Q: A phenylalanine on a helix near the target's N-terminus sits amid the charged residues of this site. The target is a nucleotidyltransferase domain-containing protein from the Bacteroidota/Chlorobiota group, and the binder is an antibody Fv.

Target: MDKRTFKIIANYIEYIRGKNIPIKKAYLFGSYARNSYSTNSDIDLALILGELTPENKFDTQVQLLLLASDIDTRIEPHPFGLKDFNHSNPFASEIIKTGIEVL

Starting binder: VH: QVQLVQSGAEVKKPGASVKVSCKASGYTFTDYVMQWVRQAPGQGLEWMGEIWPGTGETEYTENFKDRVTMTRDTSTSTVYMELSSLRSEDTAVYYCARTDLKNVLAYPMDVWGQGTLVTVSS VL: DIQMTQSPSSLSASVGDRVTITCGASENIRKRLNWYQQKPGKAPKLLIYGASNLADGVPSRFSGSGSGTDFTLTISSLQPEDFATYYCQNYNLDTMTFGQGTKVEIK

Co-folded model of the target and the binder:
């Protein structure tokens, strides 16, 4: 992961924490984690929250995406609940195996 | 056992160059930024610059940018710092240290090399 | 550039004393401040990160506090092995700055 990309991620995490969003962990995944990105690639971030319910997941994802636009429009946030981010979830399992922990 | 092992002490004449190595082990080399910090005898710590081992990107302080070159070899997990046009004021212990980018609170240098004494004398 | 100013430059204290070292930043650095201990002839060692978080393996007599521009390292009961020089440090992903150091001598 290059310095510019890390600074974008770090600024985003700091910004959303300043909005009192309870992030416990974060992973970079996708093309940026594989070092196979282009200028049009999304910066895919898994954001592990202390609490995320099926009832608030969509609104939370919309909030995180809107806040991403204040930092860098390439950021694509993917919220997870702490209890759902484990090897029983196929998407989470792939991120744990192949992603880069950034928080 | 995360560790950084540096090359041995060197004695140089003014105007020469020195190249110090720092070999990383026990962790994924490309996941941490490598810093170079020097300390003249009886003096404080002075940051020289950094290298991002995944990309080879470097950042040098103004005081060193014209004389320092940092490189890495990902196949050997080794960082190199080369300082040219040496002066007696460059006599110091040179440290490598890794920055923990996962510690977003303050990005501390959690592991340091043992230091390399470089002596510049006529 | 951010300047880091430590006080005092040196001190002498007895075993069991409470020791306080301060570090001032020239601008608001929030909690982006680390403390290092360096014994003679050794590399620096991380003590405290993010102003107040004790690094692994560091004795609980060490503590840190502060935010913004004013930071403090405290040793609650000084031990003979605490004879060392202490440095504060800021790093913001662009620049790194150290304080000038505080030498602690055991009386």
């Amino acid at each position: 992961m290059d310095k510019r990309t890390f600074k974008i991620i770090a600024n985003y995490i700091e910004y959303i924490r300043g909005k009192n969003i309870p992030i416990k962990k974060a992973y970079l995944f996708g093309s940026y984690a594989r070092n196979s990105y282009s200028t049009n690639s999304d910066i895919d971030l898994a954001l592990i929250l202390g609490e995320l319910t099926p009832e608030n997941k969509f609104d939370t994802q919309v909030q995180l995406l809107l806040l991403a636009s204040d930092i860098d429009t390439r950021i694509e946030p993917h919220p997870f609940g702490l209890k759902d981010f484990n090897h029983s979830n196929p998407f989470a399992s792939e991120i744990i195996k192949t992603g880069i922990e950034v928080l | 056992q995360v560790q950084l092992v540096q090359s041995g002490a060197e004695v140089k004449k003014p105007g020469a160059s020195v190249k110090v190595s720092c070999k990383a082990s026990g962790y994924t080399f490309t996941d941490y930024v490598m810093q170079w910090v020097r300390q003249a005898p009886g003096q404080g710590l002075e940051w020289m610059g950094e290298i991002w081992p995944g990309t080879g990107e470097t950042e040098y302080t103004e005081n060193f940018k014209d004389r320092v070159t940092m490189t890495r070899d990902t196949s050997t997990s080794t960082v190199y710092m080369e300082l040219s046009s040496l002066r007696s004021e460059d006599t110091a212990v040179y440290y490598c240290a890794r920055t923990d980018l996962k510690n977003v609170l303050a990005y501390p240098m959690d592991v340091w090399g043992q230091g390399t004494l470089v002596t510049v004398s006529s | 550039d951010i300047q880091m100013t430590q006080s005092p430059s040196s001190l002498s204290a007895s075993v069991g004393d409470r020791v306080t070292i301060t570090c001032g930043a020239s601008e608001n650095i929030r909690k982006r401040l680390n403390w290092y201990q360096q014994k003679p002839g050794k590399a620096p060692k991380l003590l405290i990160y993010g102003a107040s978080n004790l690094a692994d393996g560091v004795p609980s007599r060490f503590s840190g506090s502060g935010s913004g521009t004013d930071f403090t390292l405290t040793i609650s009961s000084l031990q003979p092995e605490d004879f060392a020089t202490y440095y504060c440090q800021n790093y913001n992903l662009d620049t790194m700055t150290f304080g000038q150091g505080t030498k602690v001598e055991i009386k």

How do they meet?

A: Every structure and binding effect here is computed rather than measured. H: and L: mark the binder's heavy and light chains, each numbered sequentially, and unprefixed residues are the target's. The heavy loops cover that phenylalanine, F6, and reach a strand at E101 to L103. Binder carboxylates pair with K3 and K7, and light-chain arginines with E14. Each mutant is compared with the reference, the best design so far.

Q: Should I prioritize H:W52Y?

A: No, predicted binding falls sharply. H:W52 in CDR-H2 lies against D2, K3 and F6, and with tyrosine no reliable pose emerges. The smaller ring probably cannot replace the broad indole surface.

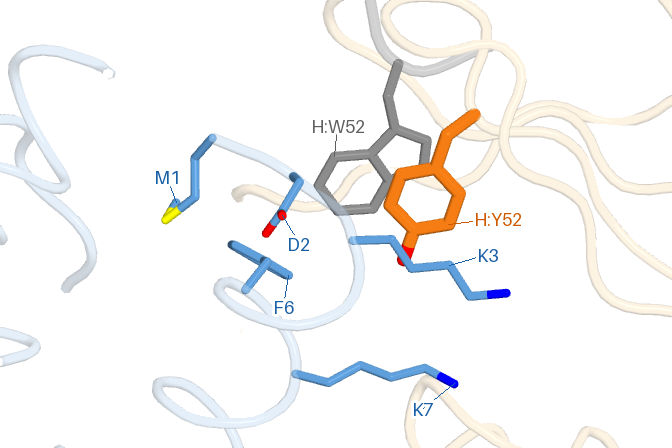
H:W52Y near target D2, K3 and F6, with the old side chain gray, the new one orange and target residues blue. Each close-up shows one of several predicted models, with close polar atoms joined by dashes; the discussion ignores those that don't recur across predictions.

Q: If we introduce L:L93I, should we expect improvement?

A: No, expect no meaningful change. This CDR-L3 leucine touches F6 and K7 and hydrogen-bonds to K3 through its backbone. Isoleucine instead meets K7 and A10, while H:V104 and H:L105 gain helix contacts, apparently an even trade.

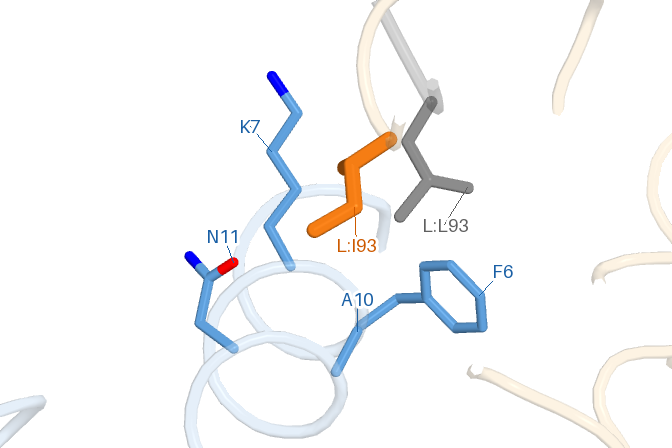
L:L93I near target F6, K7, A10 and N11.

Q: Does H:V104R hold the target more tightly?

A: Seemingly not; its modelled grip loosens. The CDR-H3 valine rests on L103. Arginine keeps that contact, reaches F6 and V102, and hydrogen-bonds to the V102 backbone. Placing a charge among these nonpolar side chains may cost more than the contacts return.

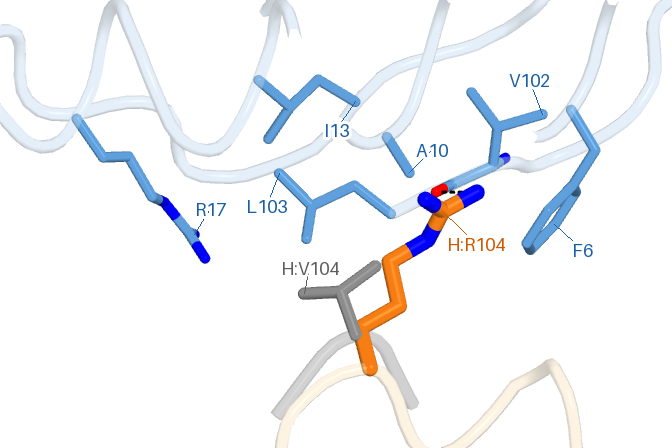
H:V104R near target F6, V102 and L103.

Q: Does L:Y91F make the binder bind better?

A: Yes, predicted binding goes up, and this becomes the reference. The CDR-L3 tyrosine has no stable target contact, whereas phenylalanine meets F6. H:V104 gains F6 and A10, and H:L105 gains I13, though L:L93 lets go of K3 and K7. Removing the hydroxyl plausibly suits this nonpolar patch.

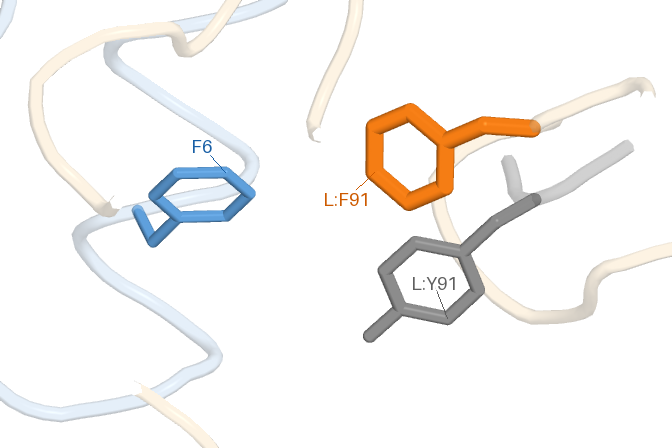
L:Y91F beside target F6.

Q: What's H:E59T + H:L105P + L:R32P + L:L93I likely to do?

A: Likely weaken binding greatly. H:T59 only hydrogen-bonds to K3, and the salt bridges from H:E59 and H:E50 vanish. H:P105 keeps I13 and L103 but loses E14 and R17, while L:P32 gives up the E14 salt bridge. L:I93 adds K7 and A10. Lost charge pairing is a plausible cause, but no substitution is isolated.

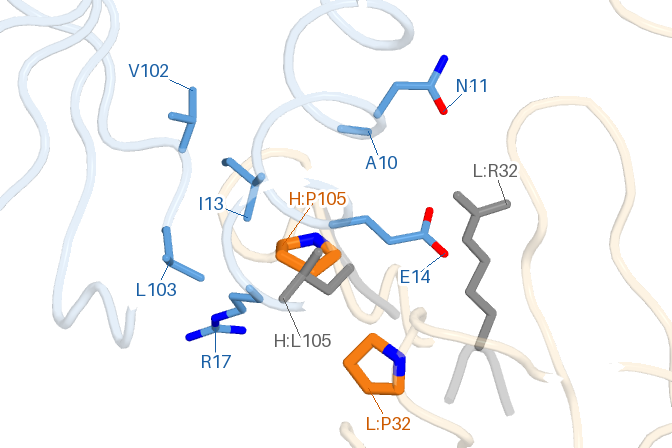
H:L105P + L:R32P near target I13, E14, R17 and L103.

Q: Is H:P108F + L:R30K + L:K31Y + L:M96L worth prioritizing?

A: Yes, computed binding rises, so all four enter the reference. L:K30 in CDR-L1 preserves the arginine's packing and salt bridge with E14. The other positions make no lasting target contact before or after. H:V104 gains I9 and I13, and L:L93 regains K7, perhaps through loop adjustments, but the credit belongs to the set.

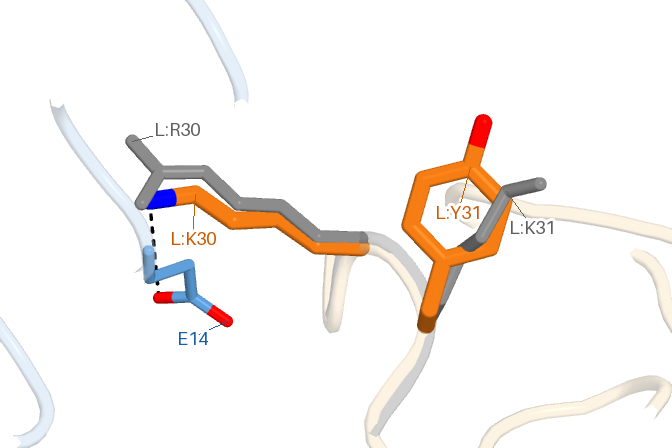
L:R30K + L:K31Y near target E14.

Q: Should we expect H:Y107R to help?

A: No, expect a decline. This CDR-H3 tyrosine packs against F6, and arginine finds no steady partner. A flexible, charged side chain seems a poor replacement for ring-to-ring contact.

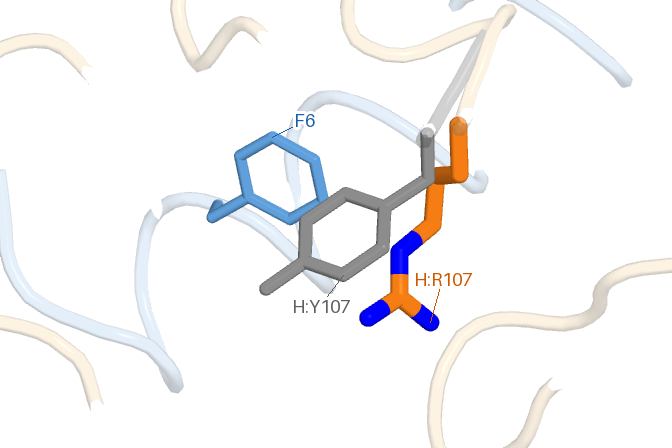
H:Y107R beside target F6.

Q: Does L:L93I tighten the current reference's hold?

A: Seemingly not; the predicted grip stays similar. Leucine now touches K7 and A10, and isoleucine keeps only K7. The A10 contact appears dispensable here.

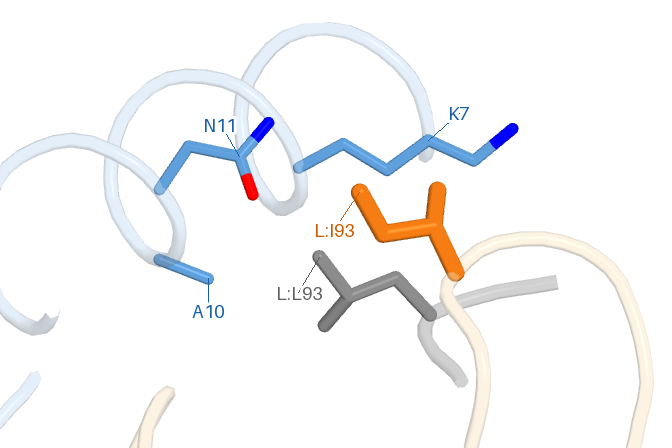
L:L93I near target K7, A10 and N11.

Q: Does H:P53T improve binding?

A: Yes, modelled binding goes up, making this the reference. Neither residue at this CDR-H2 position steadily touches the target, and L:K30 stops packing on E14 while keeping its salt bridge. The contacts don't explain the gain, though replacing proline might ease the loop beside H:W52.

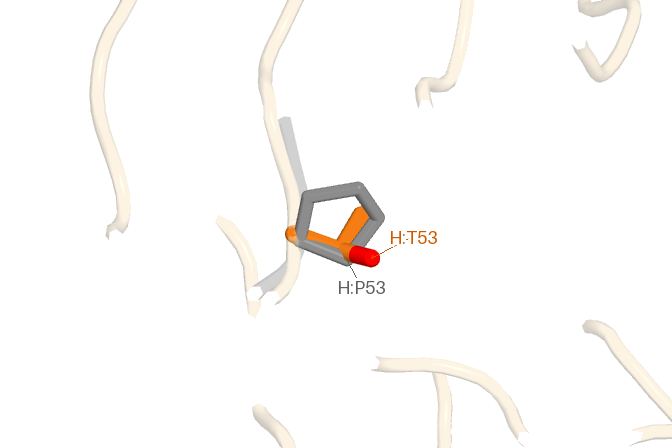
H:P53T, with no target residue close enough to be drawn.

Q: What's H:Y32H likely to do?

A: Likely nothing. Neither ring at this CDR-H1 position holds a target contact, which fits the unchanged prediction.

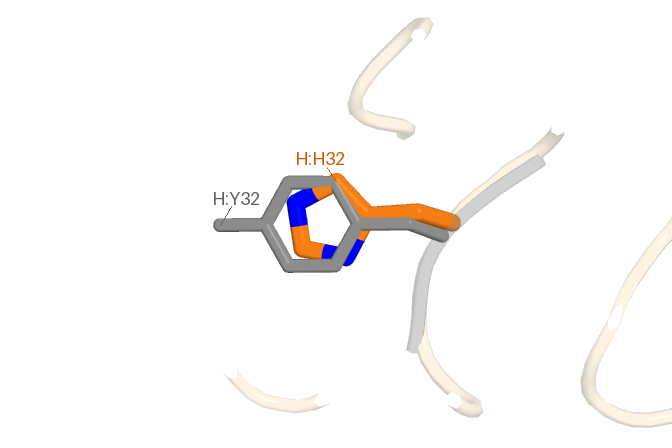
H:Y32H, with no target residue near enough to show.

Q: Should I prioritize H:E50Y + H:K102Y + H:N103V + L:D94Y?

A: No, predicted binding drops steeply. In the reference, H:E50 pairs with K3 and L:D94 with K7, H:K102 bonds backbone to backbone with L103, and H:N103 grazes F6, V102 and L103. The mutant has no trustworthy pose. Lost charges or crowding by tyrosines could be responsible, but their effects can't be separated here.

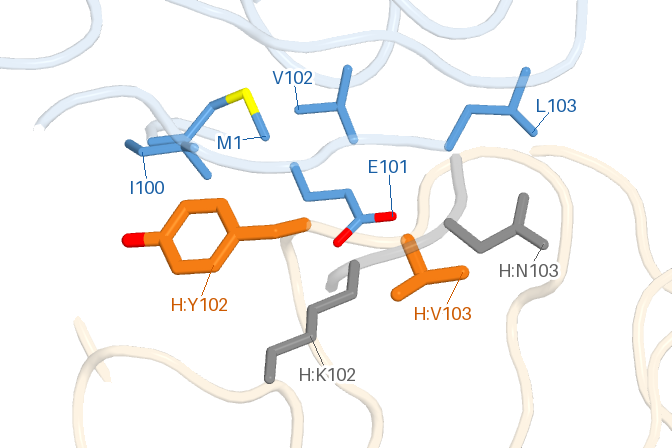
H:K102Y + H:N103V near target E101, V102 and L103.

Q: If we introduce H:L105V, should the binder improve?

A: No, expect weaker binding. This CDR-H3 leucine spans I13, E14 and R17 on the helix and L103 on the strand. Valine retains only I13 and E14, so it is probably too short to bridge the two. Elsewhere, L:R32 gains packing on E14 and L:L93 loses A10.

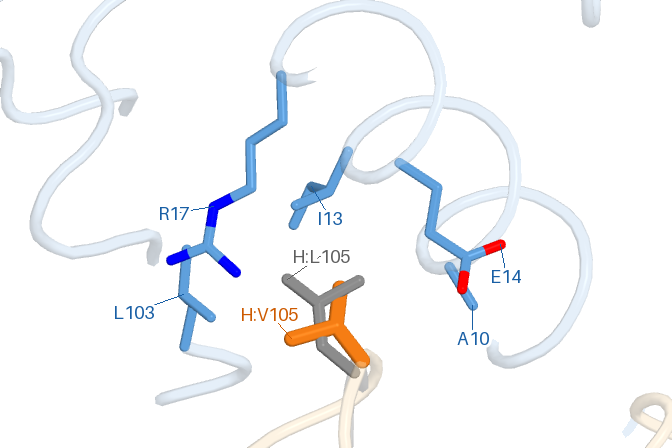
H:L105V near target I13, E14, R17 and L103.

Q: Does H:D100S + H:N103A + L:R32Y + L:L93G hold on more tightly?

A: Seemingly not; its modelled grip is far looser. L:Y32 replaces the arginine's E14 salt bridge and N11 hydrogen bond with a hydrogen bond to E14. L:G93 trades packing on K7 and A10 for a backbone bond to K7. H:A103 loses the asparagine's glancing contacts, and position H:100 stays off the target. Despite new contacts with M1, H:E57 releases K3, H:V104 loses I9 and H:L105 loses I13. The cause may be spread across the substitutions.

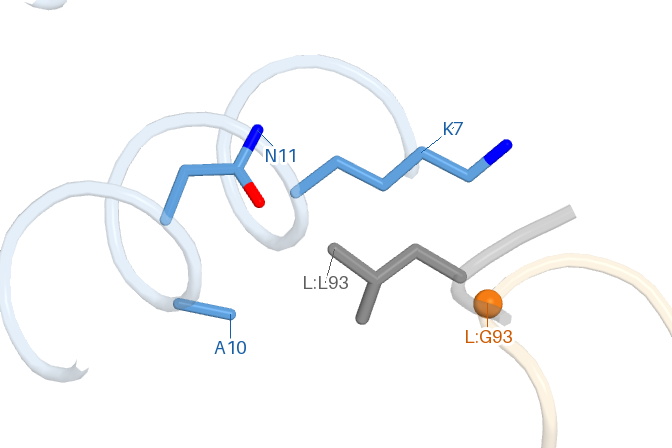
L:L93G near target K7, A10 and N11.

Q: Does L:D94Y alone improve binding?

A: No, predicted binding stays about the same. Tyrosine gives up the K7 salt bridge but keeps the backbone bond to K3 and lies against F6, K7 and A10. That packing may offset the lost charge pair, along with the contacts of H:V104 with I13 and L:L93 with A10. By itself, it doesn't account for the earlier mutant's lost pose.

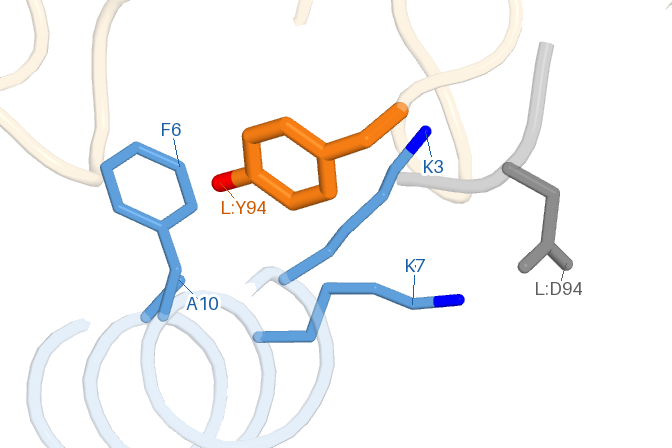
L:D94Y near target K3, F6, K7 and A10, with the old binder laid onto the new pose.

Q: What's H:L101I likely to do?

A: Likely very little. Both isomers at this CDR-H3 position contact F6. Isoleucine adds M1 while L:L93 loses A10, suggesting that either nonpolar shape serves.

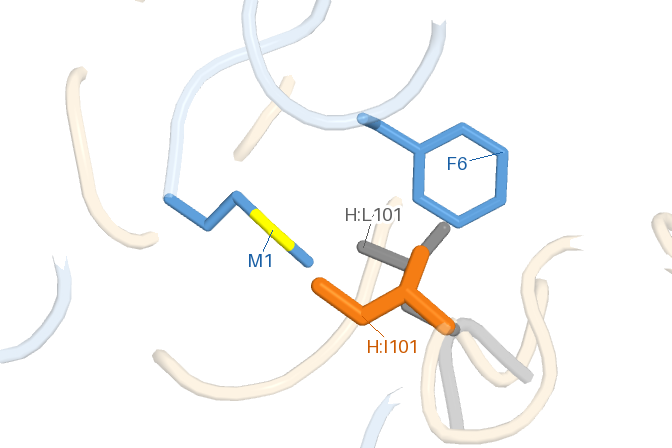
H:L101I near target M1 and F6.

Q: Should I prioritize H:D100N + H:L101I + L:S52D + L:T95G?

A: No particular reason to; computed binding is essentially unchanged. H:I101 maintains the F6 contact, and the other positions have no stable target partner in either form. L:D94 loses its backbone bond to K3 at no evident net cost.

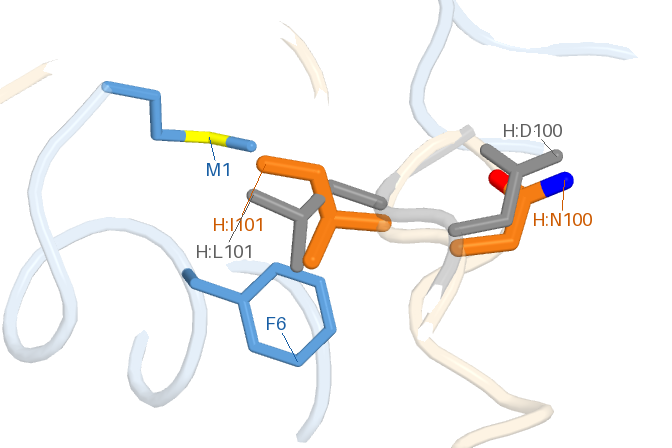
H:L101I + H:D100N near target M1 and F6.

Q: Should we expect a gain from L:K30R?

A: No, expect no meaningful change. The restored arginine forms a salt bridge with E14 just as lysine does, so either positive side chain seems adequate. This hints that the earlier gain involving L:R30K comes from its companion substitutions.

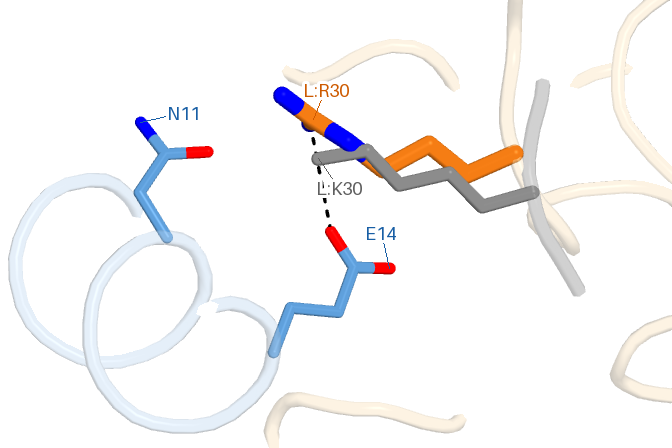
L:K30R near target N11 and E14.

Q: Does H:Y107R hold on more tightly with H:P53T present?

A: Seemingly not; the predicted grip loosens here too. Arginine only brushes F6 where tyrosine packs against it, while L:L93 loses A10 and L:D94 its backbone bond to K3. Both backgrounds point to the value of the ring.

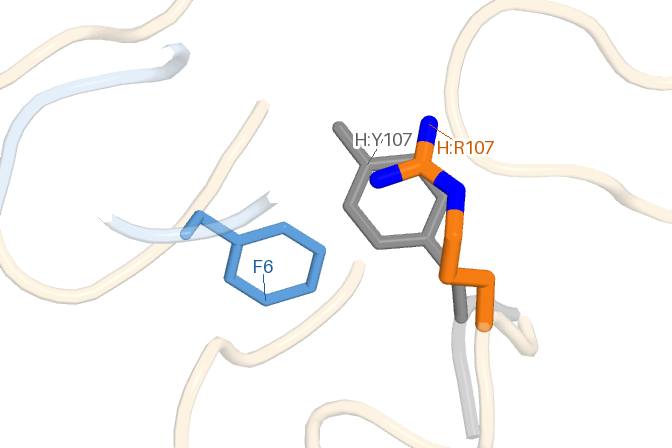
H:Y107R next to target F6.

Q: Which design comes out best overall?

A: The one carrying H:P53T + H:P108F + L:R30K + L:K31Y + L:Y91F + L:M96L. It is predicted to bind far better than the start, with a confidently modelled interface.

Final binder: VH: QVQLVQSGAEVKKPGASVKVSCKASGYTFTDYVMQWVRQAPGQGLEWMGEIWTGTGETEYTENFKDRVTMTRDTSTSTVYMELSSLRSEDTAVYYCARTDLKNVLAYFMDVWGQGTLVTVSS VL: DIQMTQSPSSLSASVGDRVTITCGASENIKYRLNWYQQKPGKAPKLLIYGASNLADGVPSRFSGSGSGTDFTLTISSLQPEDFATYYCQNFNLDTLTFGQGTKVEIK

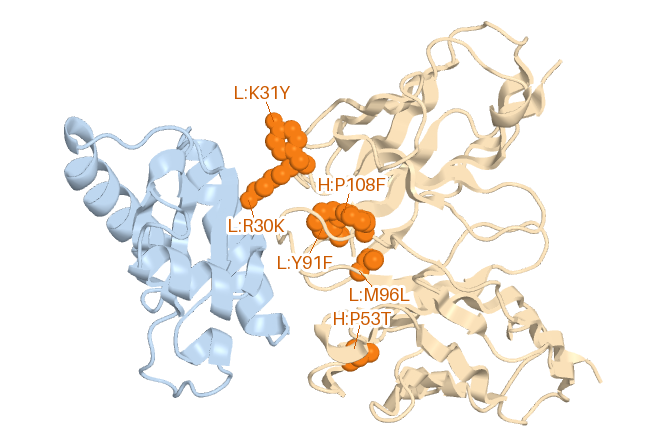
The whole final complex, with the target pale blue, the binder pale orange and side chains that differ from the start as orange spheres.

Q: What does this target want from a binder?

A: The predictions favor nonpolar cover around F6: tryptophan at H:52, tyrosine at H:107, and leucine or isoleucine at H:101. They prefer phenylalanine to tyrosine at L:91, although its direct F6 contact does not persist in the final model. Valine at H:104 fits among F6, I9, A10, I13 and V102, leucine at H:105 reaches from helix to strand, and the backbones of H:K102 and H:V104 bond to that strand.

Around this core, the favored design pairs H:E50 and H:E59 with K3, and L:R32 and a positive residue at L:30 with E14. Support for the first three is indirect, since they change only in combinations. L:93 tolerates isoleucine and L:94 tyrosine, and positions without direct contact, such as H:53, can still matter. The predictions argue against arginine at H:104 or H:107, smaller side chains at H:52 or H:105, and combinations that strip away the salt bridges to K3 or E14.